# Nanobody design against a polymerase nucleotidyl transferase domain-containing protein

The target is a polymerase nucleotidyl transferase domain-containing protein from Pseudomonadota.

Target sequence: MRAEQSIWFAAFRSELEAWAFRSPLVNGLLIVGSYGRGVPRPDSDIDVMIISQRPEELLTRNDWLELFGHPERIMQETWGVVQSLRVQYLRGPEVEFTVGSPQWVALPLDDGTRKVLQGGALLIYDGLGGAVLKALTASQVSPA

Starting nanobody, numbered sequentially along the chain: EVQLVESGGGLVQAGGSLRLSCVASGITYSNRARAWYRQPPGNERDWVATIHRDITLYADSVKGRFTVSRDNAKNTLYLQMNSLEPEDTATYYCWDFNNKIWGQGTLVTVSS

Modelled complex:
Amino acid sequence: MRAEQSIWFAAFRSELEAWAFRSPLVNGLLIVGSYGRGVPRPDSDIDVMIISQRPEELLTRNDWLELFGHPERIMQETWGVVQSLRVQYLRGPEVEFTVGSPQWVALPLDDGTRKVLQGGALLIYDGLGGAVLKALTASQVSPA
Amino acid sequence: EVQLVESGGGLVQAGGSLRLSCVASGITYSNRARAWYRQPPGNERDWVATIHRDITLYADSVKGRFTVSRDNAKNTLYLQMNSLEPEDTATYYCWDFNNKIWGQGTLVTVSS
Repeated sequence: MRAEQSIWFAAFRSELEAWAFRSPLVNGLLIVGSYGRGVPRPDSDIDVMIISQRPEELLTRNDWLELFGHPERIMQETWGVVQSLRVQYLRGPEVEFTVGSPQWVALPLDDGTRKVLQGGALLIYDGLGGAVLKALTASQVSPA
Repeated sequence: EVQLVESGGGLVQAGGSLRLSCVASGITYSNRARAWYRQPPGNERDWVATIHRDITLYADSVKGRFTVSRDNAKNTLYLQMNSLEPEDTATYYCWDFNNKIWGQGTLVTVSS
């Protein structure tokens, strides 16, 4: 990881953590993908998984995106059913924020959830009484 | 580069106690989700305990006997094992969910 990339990511992670602990809209938060594994390439996107009991409120508001820098471009896939926001930050990386309900971490794990968590994850916040940590634990190595 | 080093294993009589340690180096964020696993001789690795911040999870076979804890200032994960039984004999490994790495393991042998 380059020095500038590492500094930006450290500041971003710190702001994510602070936001997760203070926002009633955030019920769980993980960094996944190559940053979740701790091995990003210089051009890697940051992949964030947000668990929210009210995902539509996060997806329709854009004020929280500004906590992490100046958004130059925000891309949505479809309105009303958008589950992710891809944000290019000025002098920063592209960040993909995926928002799901607590069902995303429900046991038994959905195959899609299991693949994401098995790929390596940095758990930032569990506001669901340990349900996110249980999902993370359950995703690792099935002894068959 | 992240490295995990387990220590504290040894030979102990049934009913005894032992405390394992796992020191992490090369990390820049101390509030990581971490776990203990064990591999009994000739068997697969089994989950033992998981910790993140103040939340702990235990396998049913160790509840009430084992306690996982952490010291973030030392980047160290602990496993306190009490009332040890011969079936607790295994190589004990720590695991980091972020980097998906194992330590080299520390052997615990519980004699009857």

All structures and binding changes here are a computational model's predictions, not measurements.

## Step 1: Thr50Leu

What does leucine do at the binder's position 50, in CDR2?

Result: Predicted affinity is far lower than for the starting design, which remains the incumbent. Thr50 rests against target Leu133 and hydrogen-bonds to target Thr137. Leucine is bulkier and has no hydroxyl, which may explain why the variant cannot be placed reliably.

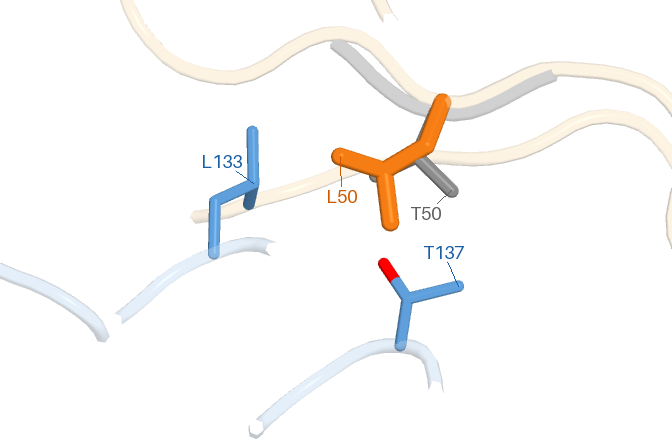
Thr50Leu, overlaid on the earlier pose near Leu133 and Thr137, with the old side chain gray, the new one orange and target residues blue. Here and below, any dashes link polar atoms that lie close in one sampled model; only those that persist from model to model count as bonds in the text.

## Step 2: Lys100Arg

How does arginine compare with lysine in CDR3?

Result: Predicted affinity is higher, and Arg100 joins the incumbent. Both side chains hydrogen-bond to the backbone of target Gln118 and lie along Gln118, Gly119 and Gly120. Arginine's flat guanidinium may suit this glycine-rich surface, but the unchanged contacts do not explain the gain.

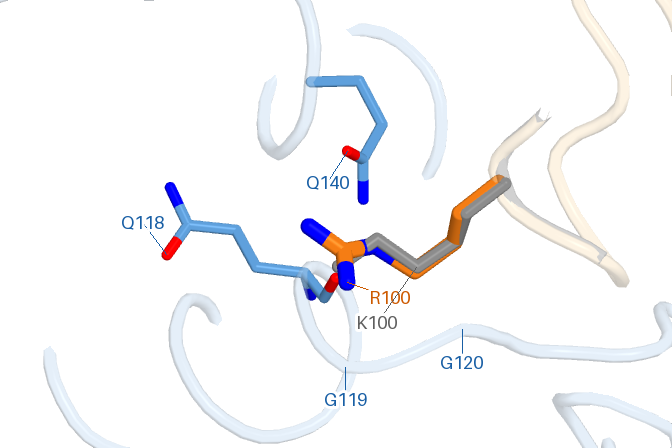
Lys100Arg beside target Gln118, Gly119, Gly120 and Gln140.

## Step 3: Arg53Phe

What happens with an aromatic ring at CDR2 position 53?

Result: The replacement gives much lower predicted affinity and is dropped. Arg53 forms a salt bridge with target Glu17, leans on Phe21 and hydrogen-bonds to the Ile124 backbone. Phenylalanine can supply neither polar interaction, a likely reason its binding position is uncertain.

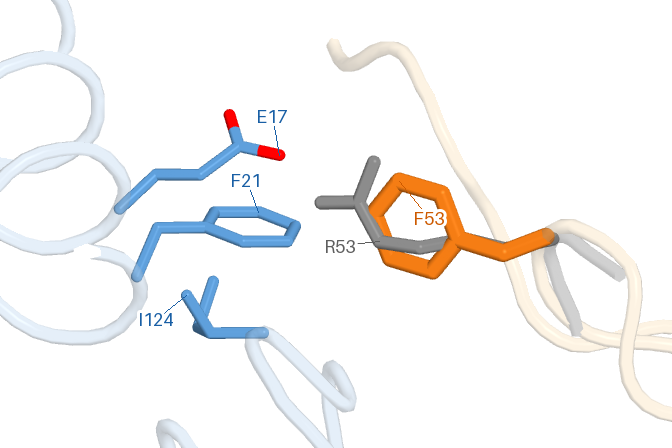
Arg53Phe with target Glu17, Phe21 and Ile124.

## Step 4: Thr28His and Arg53Leu

How do histidine in CDR1 and leucine in CDR2 fare together?

Result: The incumbent stays, as predicted affinity is lower. Binder residue 28 only grazes target Arg13 in either form. Leu53 loses the salt bridge and backbone hydrogen bond and merely brushes target Phe21. That is the likelier cause, though the replacements are not separated.

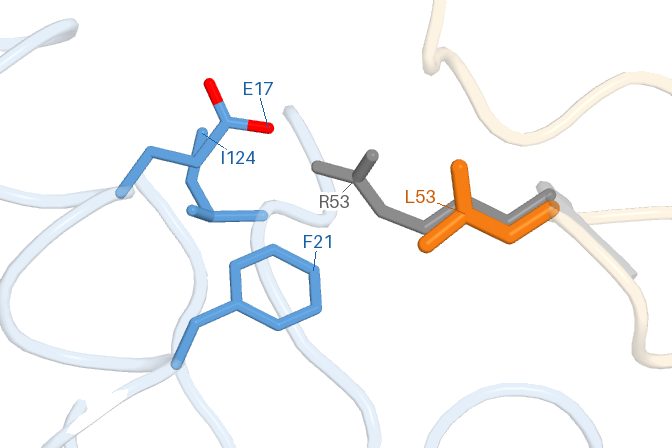
Arg53Leu with target Glu17, Phe21 and Ile124.

## Step 5: Ile55Leu and Asn98Ser

What comes of an isomer in CDR2 and a smaller polar residue in CDR3?

Result: The pair has higher predicted affinity, and both are carried forward. Leu55 keeps isoleucine's contacts with target Asp126 and Gly130 but leaves Leu133. Like asparagine, Ser98 hydrogen-bonds to the Gly36 backbone, pairs backbone to backbone with Ala121 and touches Leu122. Binder Arg32 now reaches Leu122 too. This step alone cannot assign the credit.

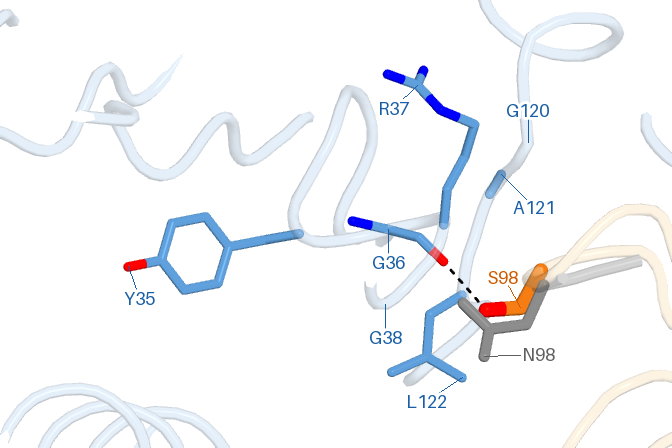
Asn98Ser among target residues including Gly36, Ala121 and Leu122.

## Step 6: His52Gly

What follows from removing the side chain at CDR2 position 52?

Result: Predicted affinity is far lower, so histidine stays. His52 hydrogen-bonds to the backbone of target Leu123 and fits against Leu123 and Leu133; glycine retains only a faint touch on Leu133. Binder Tyr29 also leaves target Glu17 and Ile124 and meets Phe9, suggesting that histidine helps seat the neighboring loop.

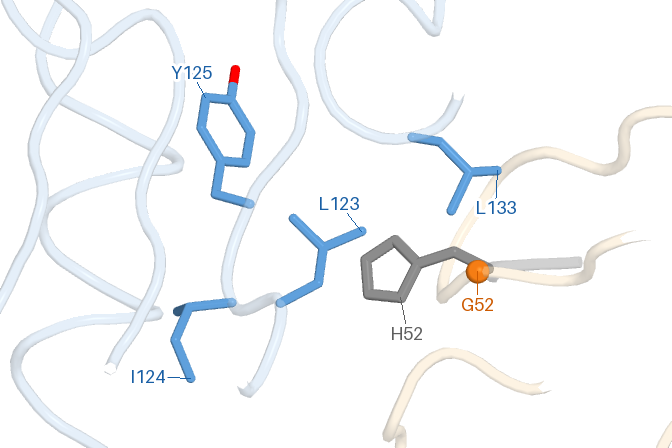
His52Gly near target Leu123, Ile124, Tyr125 and Leu133.

## Step 7: Tyr29His and Leu55Ile

How does histidine in CDR1 combine with isoleucine at position 55?

Result: With much lower predicted affinity, the pair is discarded. Tyr29 spans target Arg13, Glu17, Leu122 and Ile124 and hydrogen-bonds to Glu17, whereas the shorter histidine reaches only Arg13. Binder Ala33 also loses its contact with target Leu123. Ile55 regains Leu133, so position 29 is the more probable cause.

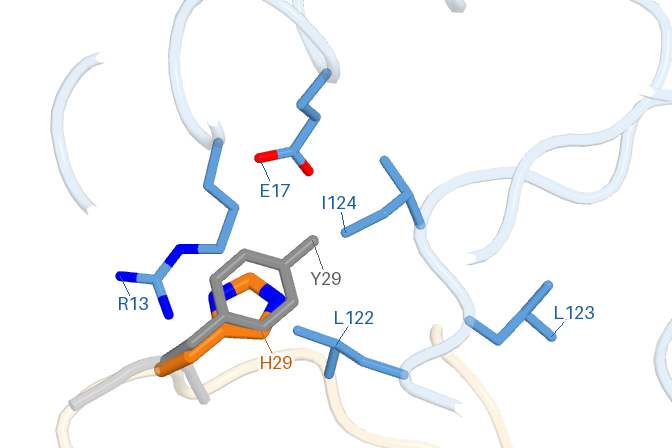
Tyr29His with target Arg13, Glu17 and Leu122 through Ile124.

## Step 8: Leu57Asn

What does a polar amide do at CDR2 position 57?

Result: Predicted affinity comes out far lower, and leucine is retained. Leu57 lies against target Leu133 and Lys134, while asparagine scarcely reaches Lys134. This helical patch seems to need a nonpolar partner. Elsewhere, binder Tyr29 loses target Ile124, and binder Trp95 loses target Gln140.

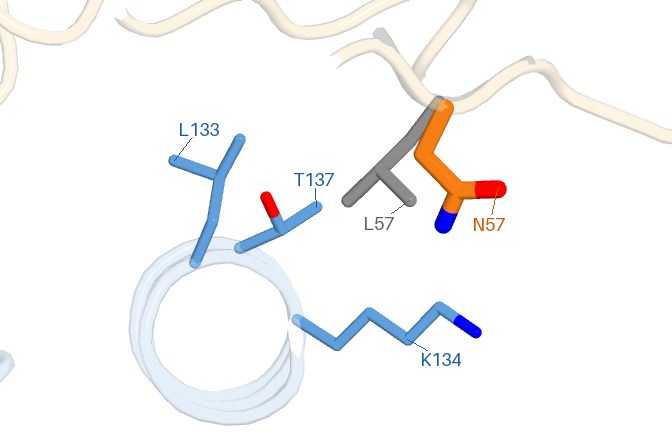
Leu57Asn beside target Leu133, Lys134 and Thr137.

## Step 9: Tyr29Lys

How does a positive charge fare at CDR1 position 29?

Result: Lysine makes predicted affinity much lower and is not kept. No dependable pose emerges. Although lysine could in principle pair with target Glu17, it would sit near the like charge of Arg13 and lacks a ring to cover Leu122 and Ile124.

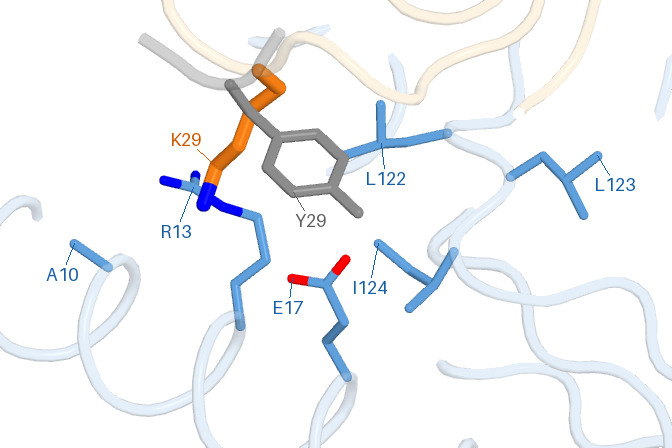
Tyr29Lys, overlaid on the earlier pose, near target Arg13, Glu17, Leu122 and Ile124.

## Step 10: Asn99Arg

What is the effect of arginine at CDR3 position 99?

Result: Predicted affinity is higher, making this the incumbent. Asparagine and arginine both hydrogen-bond to the backbone of target Arg37, so the contacts leave the improvement unexplained.

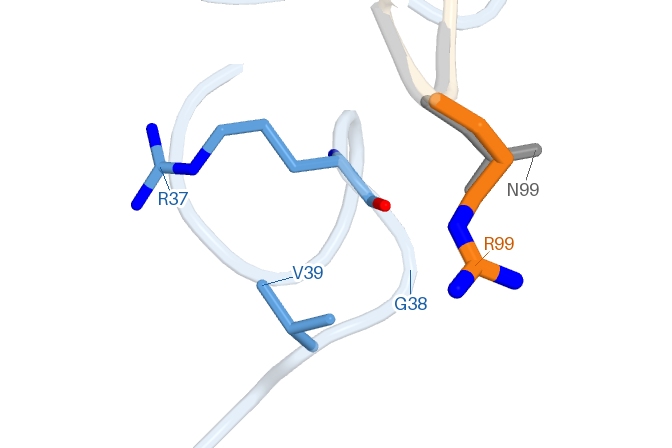
Asn99Arg beside target Arg37, Gly38 and Val39.

## Step 11: Ser98Asn

What happens when CDR3 position 98 returns to asparagine?

Result: Reversion gives lower predicted affinity, so serine stays. Contacts with target Gly36, Ala121 and Leu122 persist, but binder Arg32 loses Leu122 and binder Ala33 loses Leu123. This isolates a benefit of serine, whose small size perhaps lets CDR1 settle against the target strand.

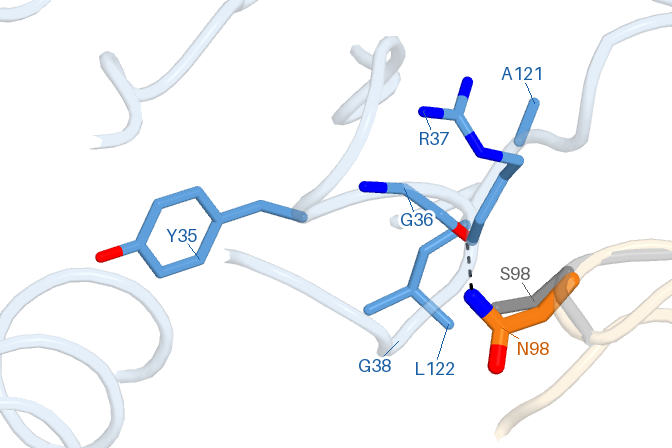
Ser98Asn among target residues including Gly36, Ala121 and Leu122.

## Step 12: Arg99Trp

How does tryptophan compare with arginine at position 99?

Result: Predicted affinity is essentially unchanged, and the incumbent keeps Arg99. Tryptophan gives up the hydrogen bond and only skims target Arg37, while binder Arg32 loses target Leu122. Apparently neither that bond nor the positive charge is essential.

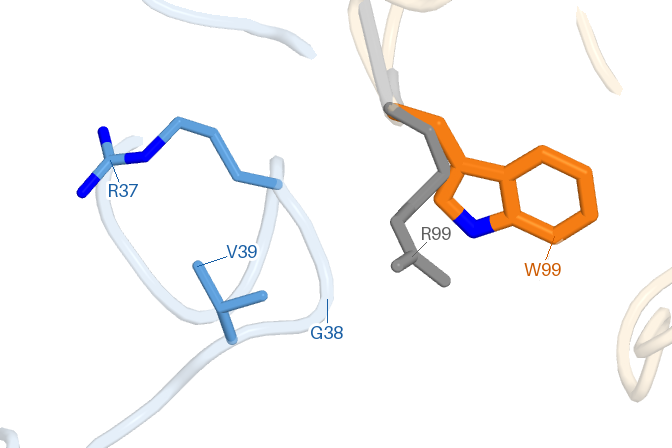
Arg99Trp beside target Arg37, Gly38 and Val39.

## Step 13: Tyr29Leu and Arg99Pro

What do leucine in CDR1 and proline in CDR3 do together?

Result: Far lower predicted affinity rules out the pair. Leu29 makes no lasting target contact, and Pro99 hardly meets target Arg37. Binder Ser98 loses its backbone bond to Ala121, possibly because proline constrains the loop. Binder Ala33 and Leu55 lose Leu123 and Gly130, respectively, and binder Arg32 approaches the like-charged target Arg13. Either replacement could contribute.

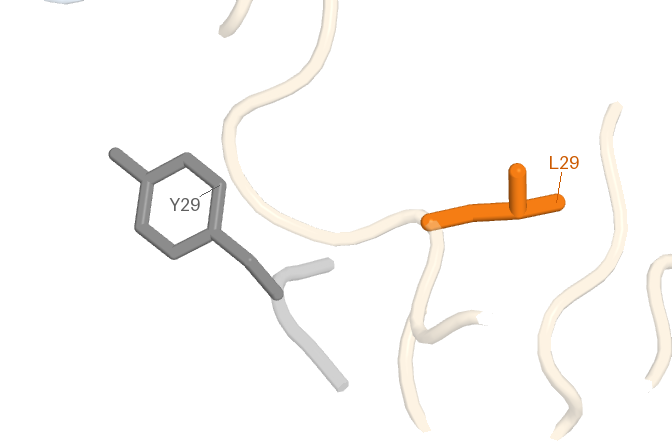
Tyr29Leu, with the old binder overlaid on the new pose and no target residue close enough to draw.

## Step 14: Tyr29Trp and Leu55Met

How do a larger ring in CDR1 and methionine in CDR2 fare?

Result: Predicted affinity is lower, and neither is adopted. Trp29 still covers target Arg13, Leu122 and Ile124 but loses Glu17, plausibly for want of tyrosine's hydroxyl. Met55 keeps target Gly130 and trades Asp126 for Gly129 and Leu133. Binder Arg100 no longer rests against target Gln118. The replacements' separate effects are unknown.

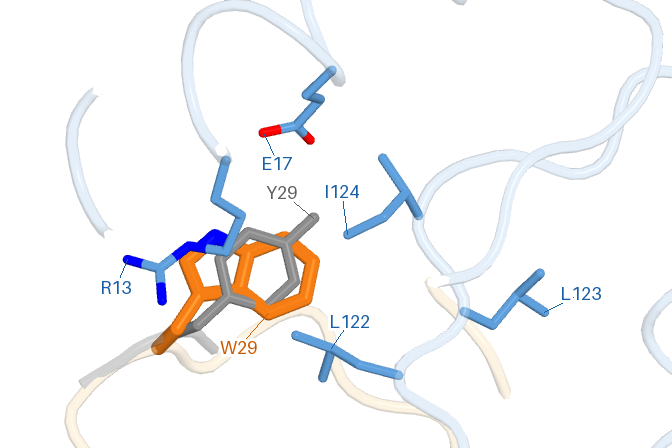
Tyr29Trp with target Arg13, Glu17 and Leu122 through Ile124.

## Step 15: Trp95Tyr

What does tyrosine do at CDR3 position 95?

Result: The variant has much lower predicted affinity and is set aside. Both rings touch target Gln140, and tyrosine even adds a hydrogen bond. However, binder Ala33 loses target Leu123, and Arg100 stops resting against Gln118. Tryptophan's bulk may support the surrounding loops.

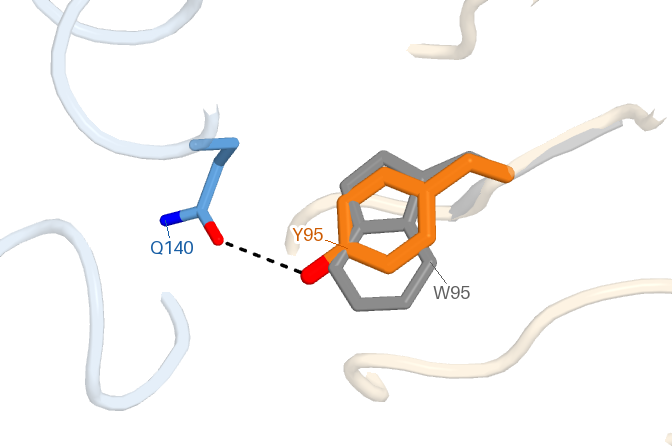
Trp95Tyr beside target Gln140.

## The final design

The best design carries Ile55Leu, Asn98Ser, Asn99Arg and Lys100Arg. Its predicted affinity is far higher than the starting design's, and its interface is modelled with confidence.

Final sequence: EVQLVESGGGLVQAGGSLRLSCVASGITYSNRARAWYRQPPGNERDWVATIHRDLTLYADSVKGRFTVSRDNAKNTLYLQMNSLEPEDTATYYCWDFSRRIWGQGTLVTVSS

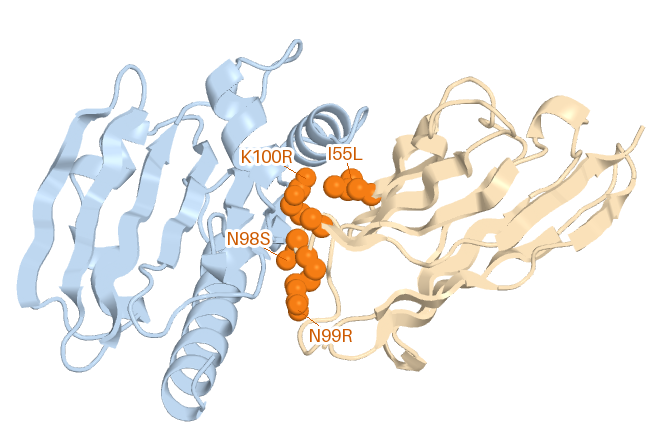
The final complex, with the target pale blue, the binder pale orange and side chains that differ from the start as orange spheres.

## What does this target want from a binder?

Around target Glu17 and the Leu122–Ile124 strand, the predictions favor binder Tyr29 for its ring and hydroxyl, His52 for its backbone hydrogen bond and close fit, and Arg53 for its salt bridge. Against the helix bearing Leu133, Thr137 and Gln140, they favor small, polar Thr50, nonpolar Leu57 and bulky Trp95. Binder Trp47 and Phe97 also meet this helix but are untested, and Leu55's own contribution is unresolved.

In CDR3, the predictions favor small Ser98 and arginine at 99 and 100, all bonding to the target's backbone, though tryptophan does about as well at 99. They argue against hydrophobic replacements at 50 or 53, glycine at 52, asparagine at 57, a smaller ring at 95, giving up Tyr29 and, less certainly, proline at 99.